A proline in a loop of the target, an ArpU family transcriptional regulator from Weissella, is the landmark of this binding site. Tyrosine and histidine rings, charged side chains and backbone hydrogen-bonding groups lie around it. The binder is a helical miniprotein of 77 residues. All structures and outcomes here come from a predictive model rather than measurement, and real binding may differ.

Target sequence (possibly a single domain): MRLQGGDAVGFLYTKELDEVATRAKVREFFEDDFPRLQQQAHIDYVSIKSPVISGMPGGGHYGNATDDKYSMHTQAKMYLAAINEAFEGLRQPYRHFMELRYYKQLTWEQISDRTPYSERQGQNIINEAFIMFAFAFADTLELRVFK

Starting binder: MDMDAELTDEQLERFFELYANGSDPPADPEEIEENLRRQYQGGREPPTAAQLLEMAEIFAEDELVAELEALLEELLA

In silico complex, binder last:
Amino acid sequence: MRLQGGDAVGFLYTKELDEVATRAKVREFFEDDFPRLQQQAHIDYVSIKSPVISGMPGGGHYGNATDDKYSMHTQAKMYLAAINEAFEGLRQPYRHFMELRYYKQLTWEQISDRTPYSERQGQNIINEAFIMFAFAFADTLELRVFK
Amino acid sequence: MDMDAELTDEQLERFFELYANGSDPPADPEEIEENLRRQYQGGREPPTAAQLLEMAEIFAEDELVAELEALLEELLA
């Protein structure tokens, strides 16, 4: 970026965000990728830490396969930590709603029963939180879509 | 302030008007109050000052929470 002091990326022509596409990418990330990351961080770590499954002696060493599972486990933990960090950067009420929806996995009805917001209002809050999350998470994974 | 005090309907209306107008995104204060009252209709009592502040601390930024606390102190003085 170049500010009005003659920088290389002009401050005066900002990329326009495609909010619809960005929300779709973030929603897909939380519906598909987030649960997968949680699974990889939990299950694969236990398997990789032992040379054999269930703590038995390690006969069949598959160095590449074992290293691959450990790498996937570590990568999943890195992504989950970054997701948590991005959530900590969200202002309220956006942070709380995202936590209810994706960490506590509540239905829209359950969310409306536990908050002073209707299902529709909660959905609108989360839709806006998707945009905020995409910006907060951009250093880890680009979910923003520009026109 | 009596944190266990139950608020009157008028005091609740004033609380939610400040909450909704000060929130981001702004909300309709009547809708927010109606939603909360329906949640407490199955309960035996209206929300206390402590319950309202606890809710506000979850959903609002610190500056709005401070304004809401000051309002409750004025209302219950």

That proline is target Pro116, initially contacted by binder Ile32, Asn35, Met55 and Phe59. Each trial mutates the incumbent, the best design so far, and is compared with it. Mutations always refer to the binder.

Problem 1. What happens when the starting design receives p.Gly22Asn in helix 1, p.Ser23Val in the following loop and p.Ile58Asp in helix 3?

Solution. Predicted affinity rises, and this variant becomes the incumbent. Asp58 lies against target His96, as isoleucine did, and a carboxylate may suit that polar ring better. Position 22 still has no lasting contact, and position 23 still only grazes target Tyr117. Binder Gln39 gains packing on target Arg114, but no single mutation can be credited.

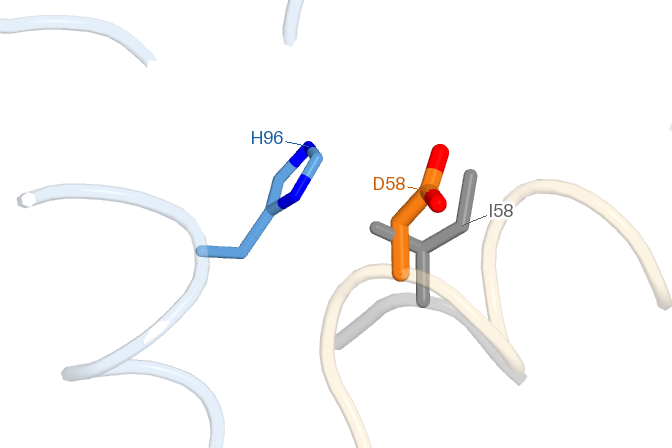
Binder p.Ile58Asp beside target His96, with the old side chain gray, the new one orange and target residues blue. In every panel, a dashed line is a polar contact in that particular model; the description keeps to bonds found in a majority of the models.

Problem 2. How does the incumbent respond to p.Ile32Asn in helix 2, p.Met55Glu in helix 3 and p.Glu61Gln in the loop beyond?

Solution. The set is computed to be strongly unfavorable and is discarded. No reliable binding mode emerges. Ile32 had packed against target Pro116 and Tyr117, Met55 against Pro116, and Glu61 against Arg91. Polar replacements probably make poor partners for the nonpolar proline ring.

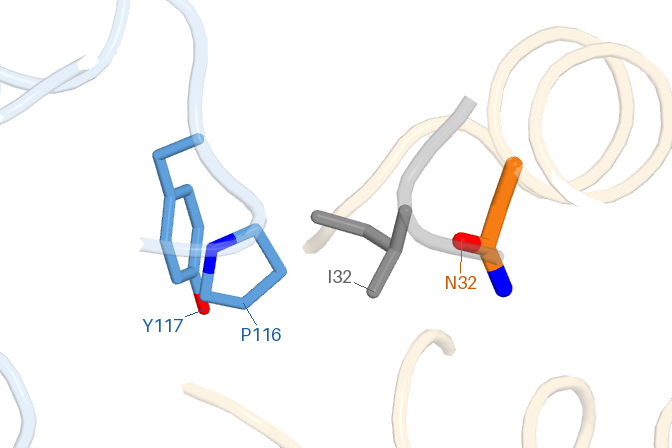
Binder p.Ile32Asn, overlaid on the earlier pose, with target Pro116 and Tyr117.

Problem 3. What follows from p.Gln39Lys in helix 2 with p.Met55Glu and p.Glu57Tyr in helix 3?

Solution. Predicted affinity falls sharply, so the incumbent stays. The model cannot place this variant with confidence. Gln39 had hydrogen-bonded to the backbone of target Thr115, while Glu57 only brushed Gln92. As in trial 2, p.Met55Glu puts a charge where methionine met Pro116, which makes it a suspect without isolating it.

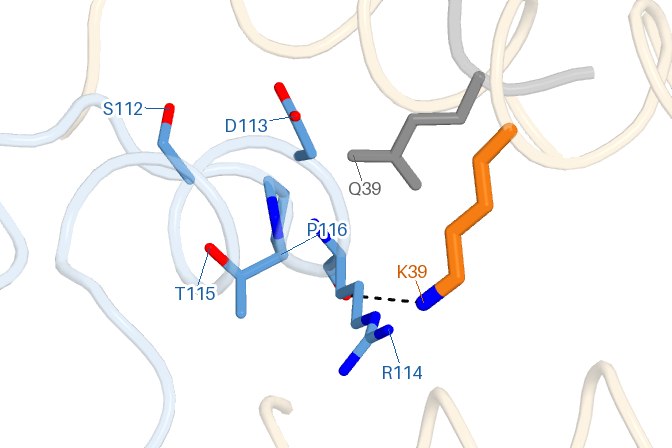
Binder p.Gln39Lys with the target stretch from Ser112 to Pro116.

Problem 4. What is the effect of p.Asn35Ile in helix 2 and p.Asp58Asn in helix 3?

Solution. The pair is predicted to be highly deleterious and is dropped. Its placement on the target is uncertain. Asn35 had both packed on target Pro116 and hydrogen-bonded to its backbone, a bond that an isoleucine side chain cannot make. Removing the charge beside target His96 may also contribute.

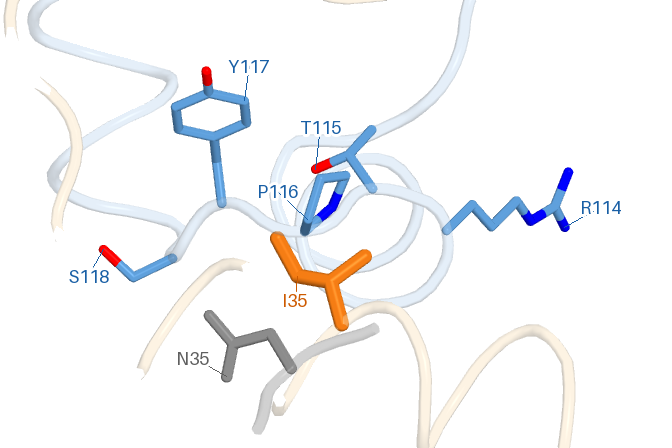
Binder p.Asn35Ile, overlaid on the earlier pose, with target Arg114 through Ser118.

Problem 5. How do p.Phe59Trp in helix 3 and p.Glu61Ile in the adjoining loop fare?

Solution. They are computed to be very unfavorable, and neither is kept. No dependable complex is obtained. Phe59 had nestled among target Pro93, His96, Phe97, Thr115, Pro116 and Tyr117, where tryptophan may be too bulky. Glu61 had bonded to the backbone of target Gln92, and isoleucine also removes its negative charge near Arg91.

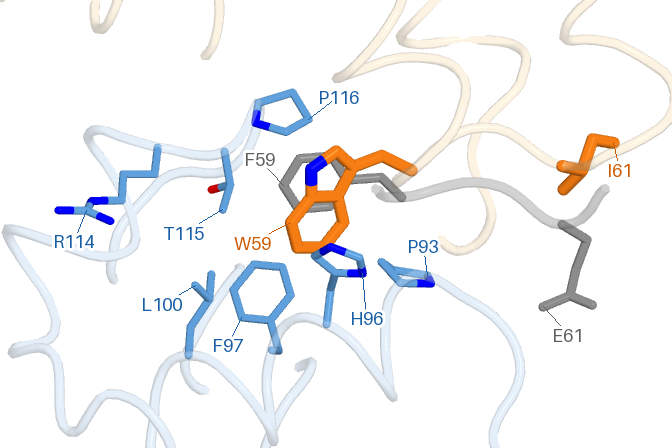
Binder p.Phe59Trp and p.Glu61Ile with target residues including Pro93, His96, Phe97 and Pro116.

Problem 6. What comes of p.Glu17Ala and p.Leu18Phe in helix 1 with p.Glu33Val in helix 2?

Solution. The combination is predicted to be beneficial and becomes the incumbent. None of these positions holds a steady target contact before or after, so any effect is presumably indirect, perhaps through the binder's own packing. Binder Phe16 now packs on target Pro116, Tyr19 packs on Tyr117, and Glu31 bonds to Ser118. Binder Pro25 and Gln39 give up some packing.

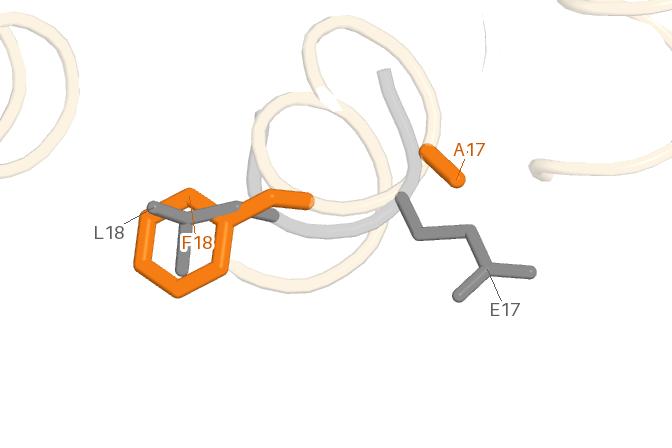
Binder p.Glu17Ala and p.Leu18Phe, with the old binder overlaid on the new pose and no target residue near enough to draw.

Problem 7. What results from p.Tyr19Phe in helix 1 and p.Ala27Gly in the following loop?

Solution. Predicted affinity rises, and both mutations are carried forward. Tyr19 had hydrogen-bonded to target Tyr117. Lacking the hydroxyl, Phe19 instead rests on Pro116, a natural partner for an aromatic ring. Gly27 gives up alanine's faint contacts, and binder Phe16 and Glu31 lose their recent gains. However, binder Val23 now packs on target Tyr117, while Pro25 packs on Pro93 and bonds through its backbone to Tyr117. Either mutation could help this loop settle.

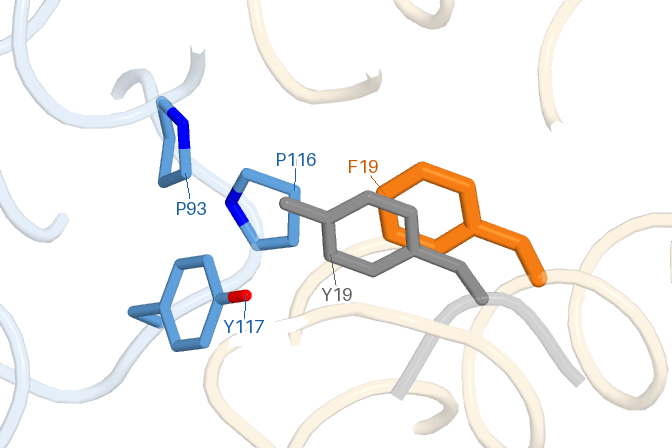
Binder p.Tyr19Phe with target Pro93, Pro116 and Tyr117.

Problem 8. How does the incumbent fare with p.Asn35Thr in helix 2 and p.Glu57Gln in helix 3?

Solution. The pair is computed to be unfavorable and is set aside. Thr35 still packs on target Pro116 but loses the backbone hydrogen bond, perhaps because its hydroxyl has less reach than asparagine's amide. Binder Gln39 also stops packing on target Asp113 and Arg114. Position 57 remains marginal, pointing to position 35 as the likelier cause.

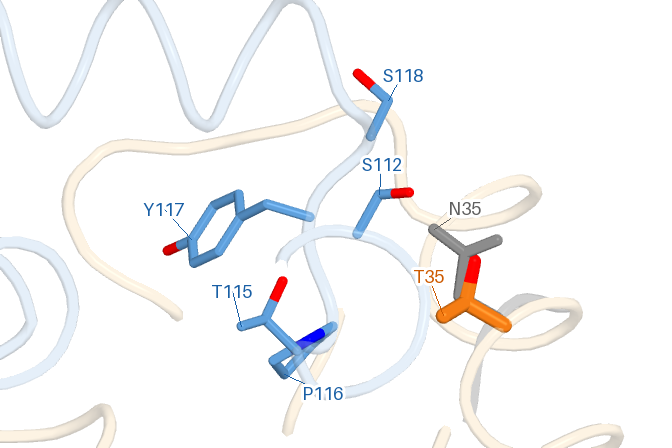
Binder p.Asn35Thr with target Ser112 and Thr115 through Ser118.

Problem 9. What do p.Phe19Gln, p.Asn35Ser and p.Phe59Leu, in helices 1, 2 and 3 respectively, do together?

Solution. Predicted affinity falls steeply, leaving the incumbent in place. The model finds no convincing arrangement. All the original residues touched target Pro116. Removing both aromatic rings and shortening the hydrogen-bonding side chain plausibly strips away much of its cover.

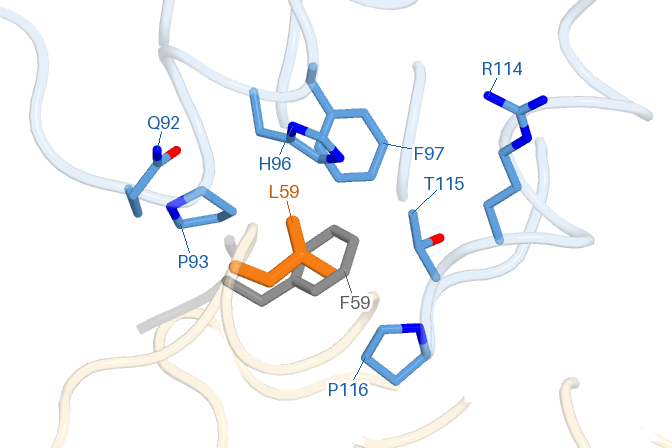
Binder p.Phe59Leu with target residues including Pro93, His96, Phe97 and Pro116.

Problem 10. What is expected from p.Asp24Gly in the loop after helix 1 and p.Glu57Tyr in helix 3?

Solution. A strongly deleterious effect is predicted, and the pair is rejected. Gly24 forfeits aspartate's salt bridge to target Arg91 and may loosen the loop. Binder Val23 leaves target Tyr117, and Pro25 leaves Pro93 and Tyr94. Tyr57, like glutamate, hardly reaches target Gln92, so the loop is the more plausible source.

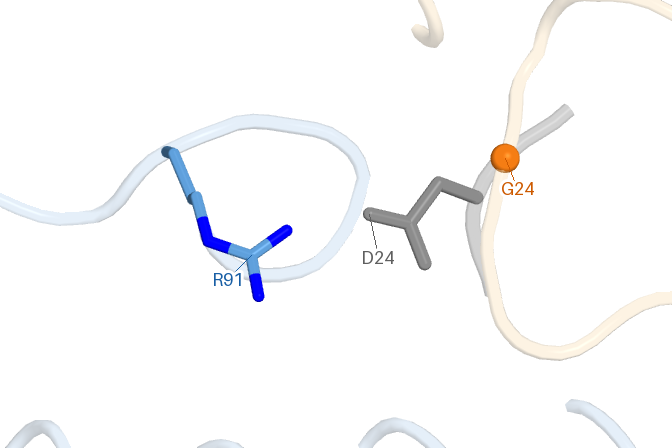
Binder p.Asp24Gly with target Arg91.

Problem 11. What happens with p.Pro25Thr in that loop, p.Gln39Lys in helix 2 and p.Asp58Glu in helix 3?

Solution. The set is computed to be markedly unfavorable and is not kept. Thr25 loses proline's packing on target Tyr94 and its backbone bond to Tyr117, suggesting that the rigid ring positions the loop. Lys39 bonds to the backbone of target Ser112 and Thr115, rather than Asp113 and Thr115, and Glu58 stays against His96. Binder Val23 and Ile32 lose their packing on target Tyr117 and Pro116, respectively.

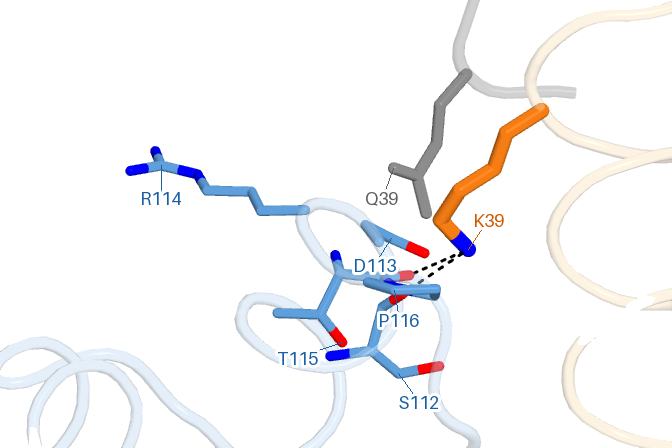
Binder p.Gln39Lys with target Ser112 through Pro116.

Problem 12. How does the design respond to p.Leu36Glu in helix 2 and p.Glu61Lys in the loop after helix 3?

Solution. Predicted affinity falls a long way, and the incumbent stands. Leu36 packed on target Pro116, which the charged Glu36 only skims. Lys61 loses glutamate's contacts with target Arg91 and the Gln92 backbone, consistent with repulsion between positive charges. New hydrogen bonds from binder Glu31 and Asn35 do not compensate.

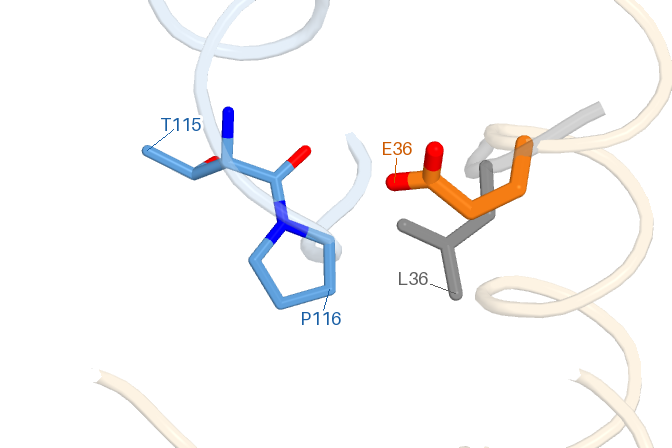
Binder p.Leu36Glu, with the old binder overlaid on the new pose, near target Thr115 and Pro116.

Problem 13. What is the effect of p.Ile32Thr, p.Asn35Thr and p.Gln39Asn, all along helix 2?

Solution. These are predicted to be severely deleterious and are discarded. Thr32 scarcely reaches target Pro116, where isoleucine packed, and Thr35 again lacks the backbone bond. Asn39 keeps the bond to target Thr115 but loses Asp113 and Arg114. This helix face appears to need the reach of its original side chains.

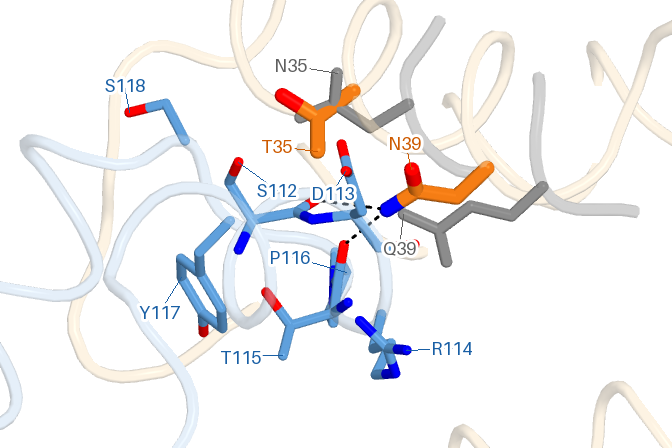
Binder p.Gln39Asn and p.Asn35Thr with target Ser112 through Ser118.

Problem 14. What follows from p.Pro25Met in the loop after helix 1 with p.Met55Trp and p.Glu57Gln in helix 3?

Solution. The computed effect is very unfavorable, so none is retained. Met25 loses the same target Tyr94 packing and Tyr117 bond as threonine did, while position 57 stays peripheral. Trp55 packs on target Pro116, which methionine only grazes in the incumbent, but binder Ile32 and Asn35 stop packing there. The large ring may crowd them out, although Ile32 also lost this contact in trial 11 without it.

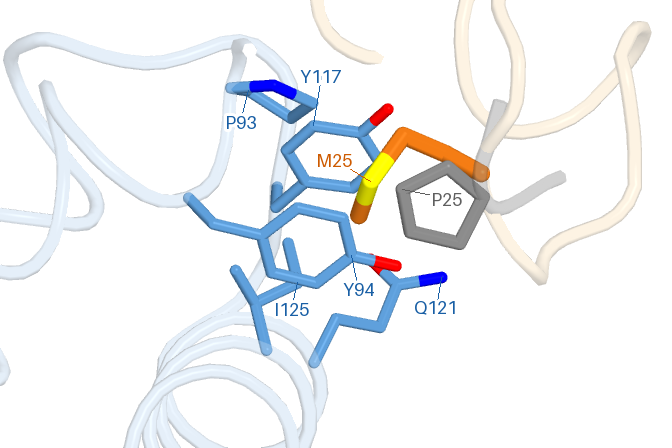
Binder p.Pro25Met with target Pro93, Tyr94, Tyr117, Gln121 and Ile125.

Problem 15. How do p.Pro25Tyr in the same loop, p.Gln39Trp in helix 2 and p.Asp58Pro in helix 3 fare?

Solution. Predicted affinity falls greatly, and the variant is dropped. Tyr25 keeps target Ile125 and reaches Gln121 but abandons Pro93, Tyr94 and Tyr117. Trp39 lies along target Arg114 to Pro116, keeping the Thr115 bond and losing Asp113. Pro58 still meets target His96 and adds a backbone bond to Gln92, but proline may strain the helix.

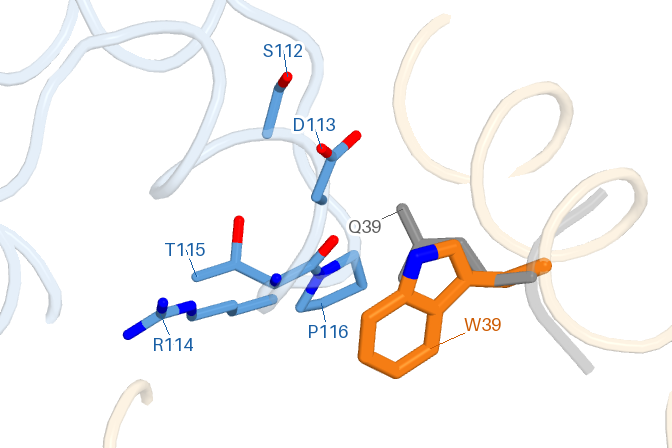
Binder p.Gln39Trp, with the old binder overlaid on the new pose, beside target Ser112 through Pro116.

Problem 16. What if those positions instead receive p.Pro25Ser, p.Gln39Leu and p.Asp58Phe?

Solution. The set is predicted to be deleterious, though less severely, and the incumbent remains. Ser25 loses target Tyr94 but hydrogen-bonds to Tyr117, which may soften the cost. Leu39 packs on target Thr115 and Pro116 without glutamine's backbone bonds, and Phe58 stays against His96. As with every Pro25 replacement tried, binder Val23 and Ile32 lose their packing.

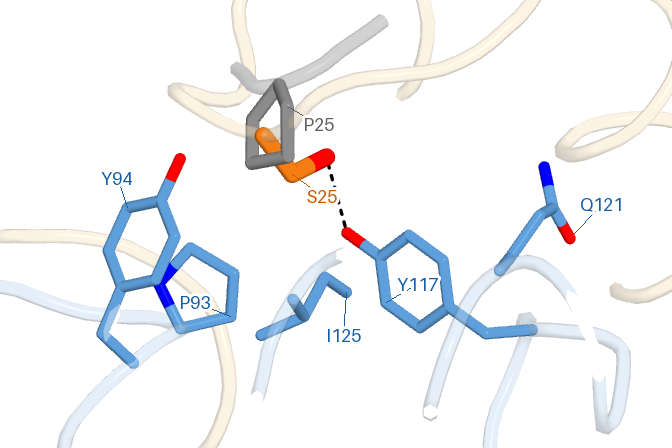
Binder p.Pro25Ser with target Pro93, Tyr94, Tyr117, Gln121 and Ile125.

Problem 17. What comes of p.Glu31Gln and p.Leu36Phe in helix 2 with p.Phe59Ile in helix 3?

Solution. They are computed to be strongly unfavorable and are rejected. The binder's position is left unresolved. Glu31 had only brushed target Ser118, so the other mutations are likelier causes. Phenylalanine may overfill leucine's space beside target Pro116, while branched isoleucine may fit poorly where Phe59's flat ring met His96 and Phe97.

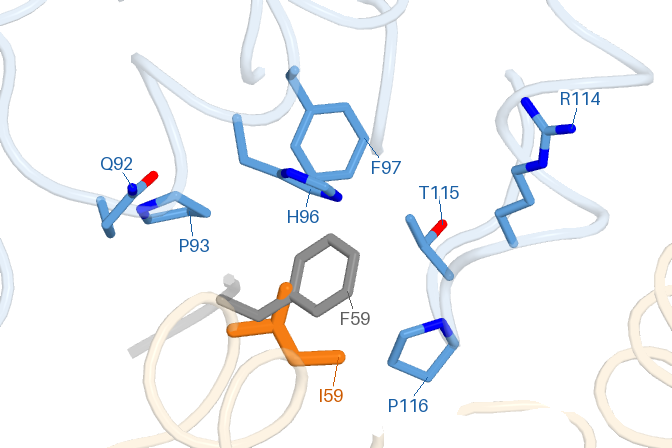
Binder p.Phe59Ile with target residues including Pro93, His96, Phe97 and Pro116.

The best design overall comes from trial 7 and also carries the mutations of trials 1 and 6. Its interface is modelled with confidence, and its predicted affinity is far above that of the start.

Final binder: MDMDAELTDEQLERFFAFFANNVDPPGDPEEIVENLRRQYQGGREPPTAAQLLEMAEDFAEDELVAELEALLEELLA

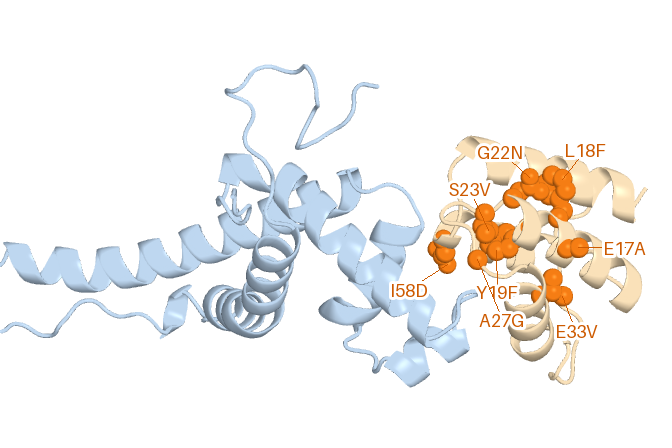
The final complex, with the target pale blue, the binder pale orange and side chains that differ from the start shown as orange spheres.

Because mutations came in groups, the preferences of individual positions remain inferences. The predictions favor nonpolar cover for target Pro116 from binder Phe19, Ile32, Leu36 and Phe59, with Phe59 also meeting target Pro93, His96 and Phe97. They favor amides long enough to reach the target loop's backbone: Asn35 for Pro116, and Gln39 for Asp113 and Thr115. In the binder's first loop, they favor a rigid Pro25 against target Tyr94 and Tyr117, supported by nonpolar Val23. Acidic side chains suit the edge, with binder Asp24 and Glu61 near target Arg91 and Asp58 beside His96.

The same predictions argue against charged or small polar replacements for the nonpolar residues around target Pro116, against shortening binder Asn35 or Gln39, against replacing Pro25 or Phe59, and against removing or reversing the negative charges near target Arg91.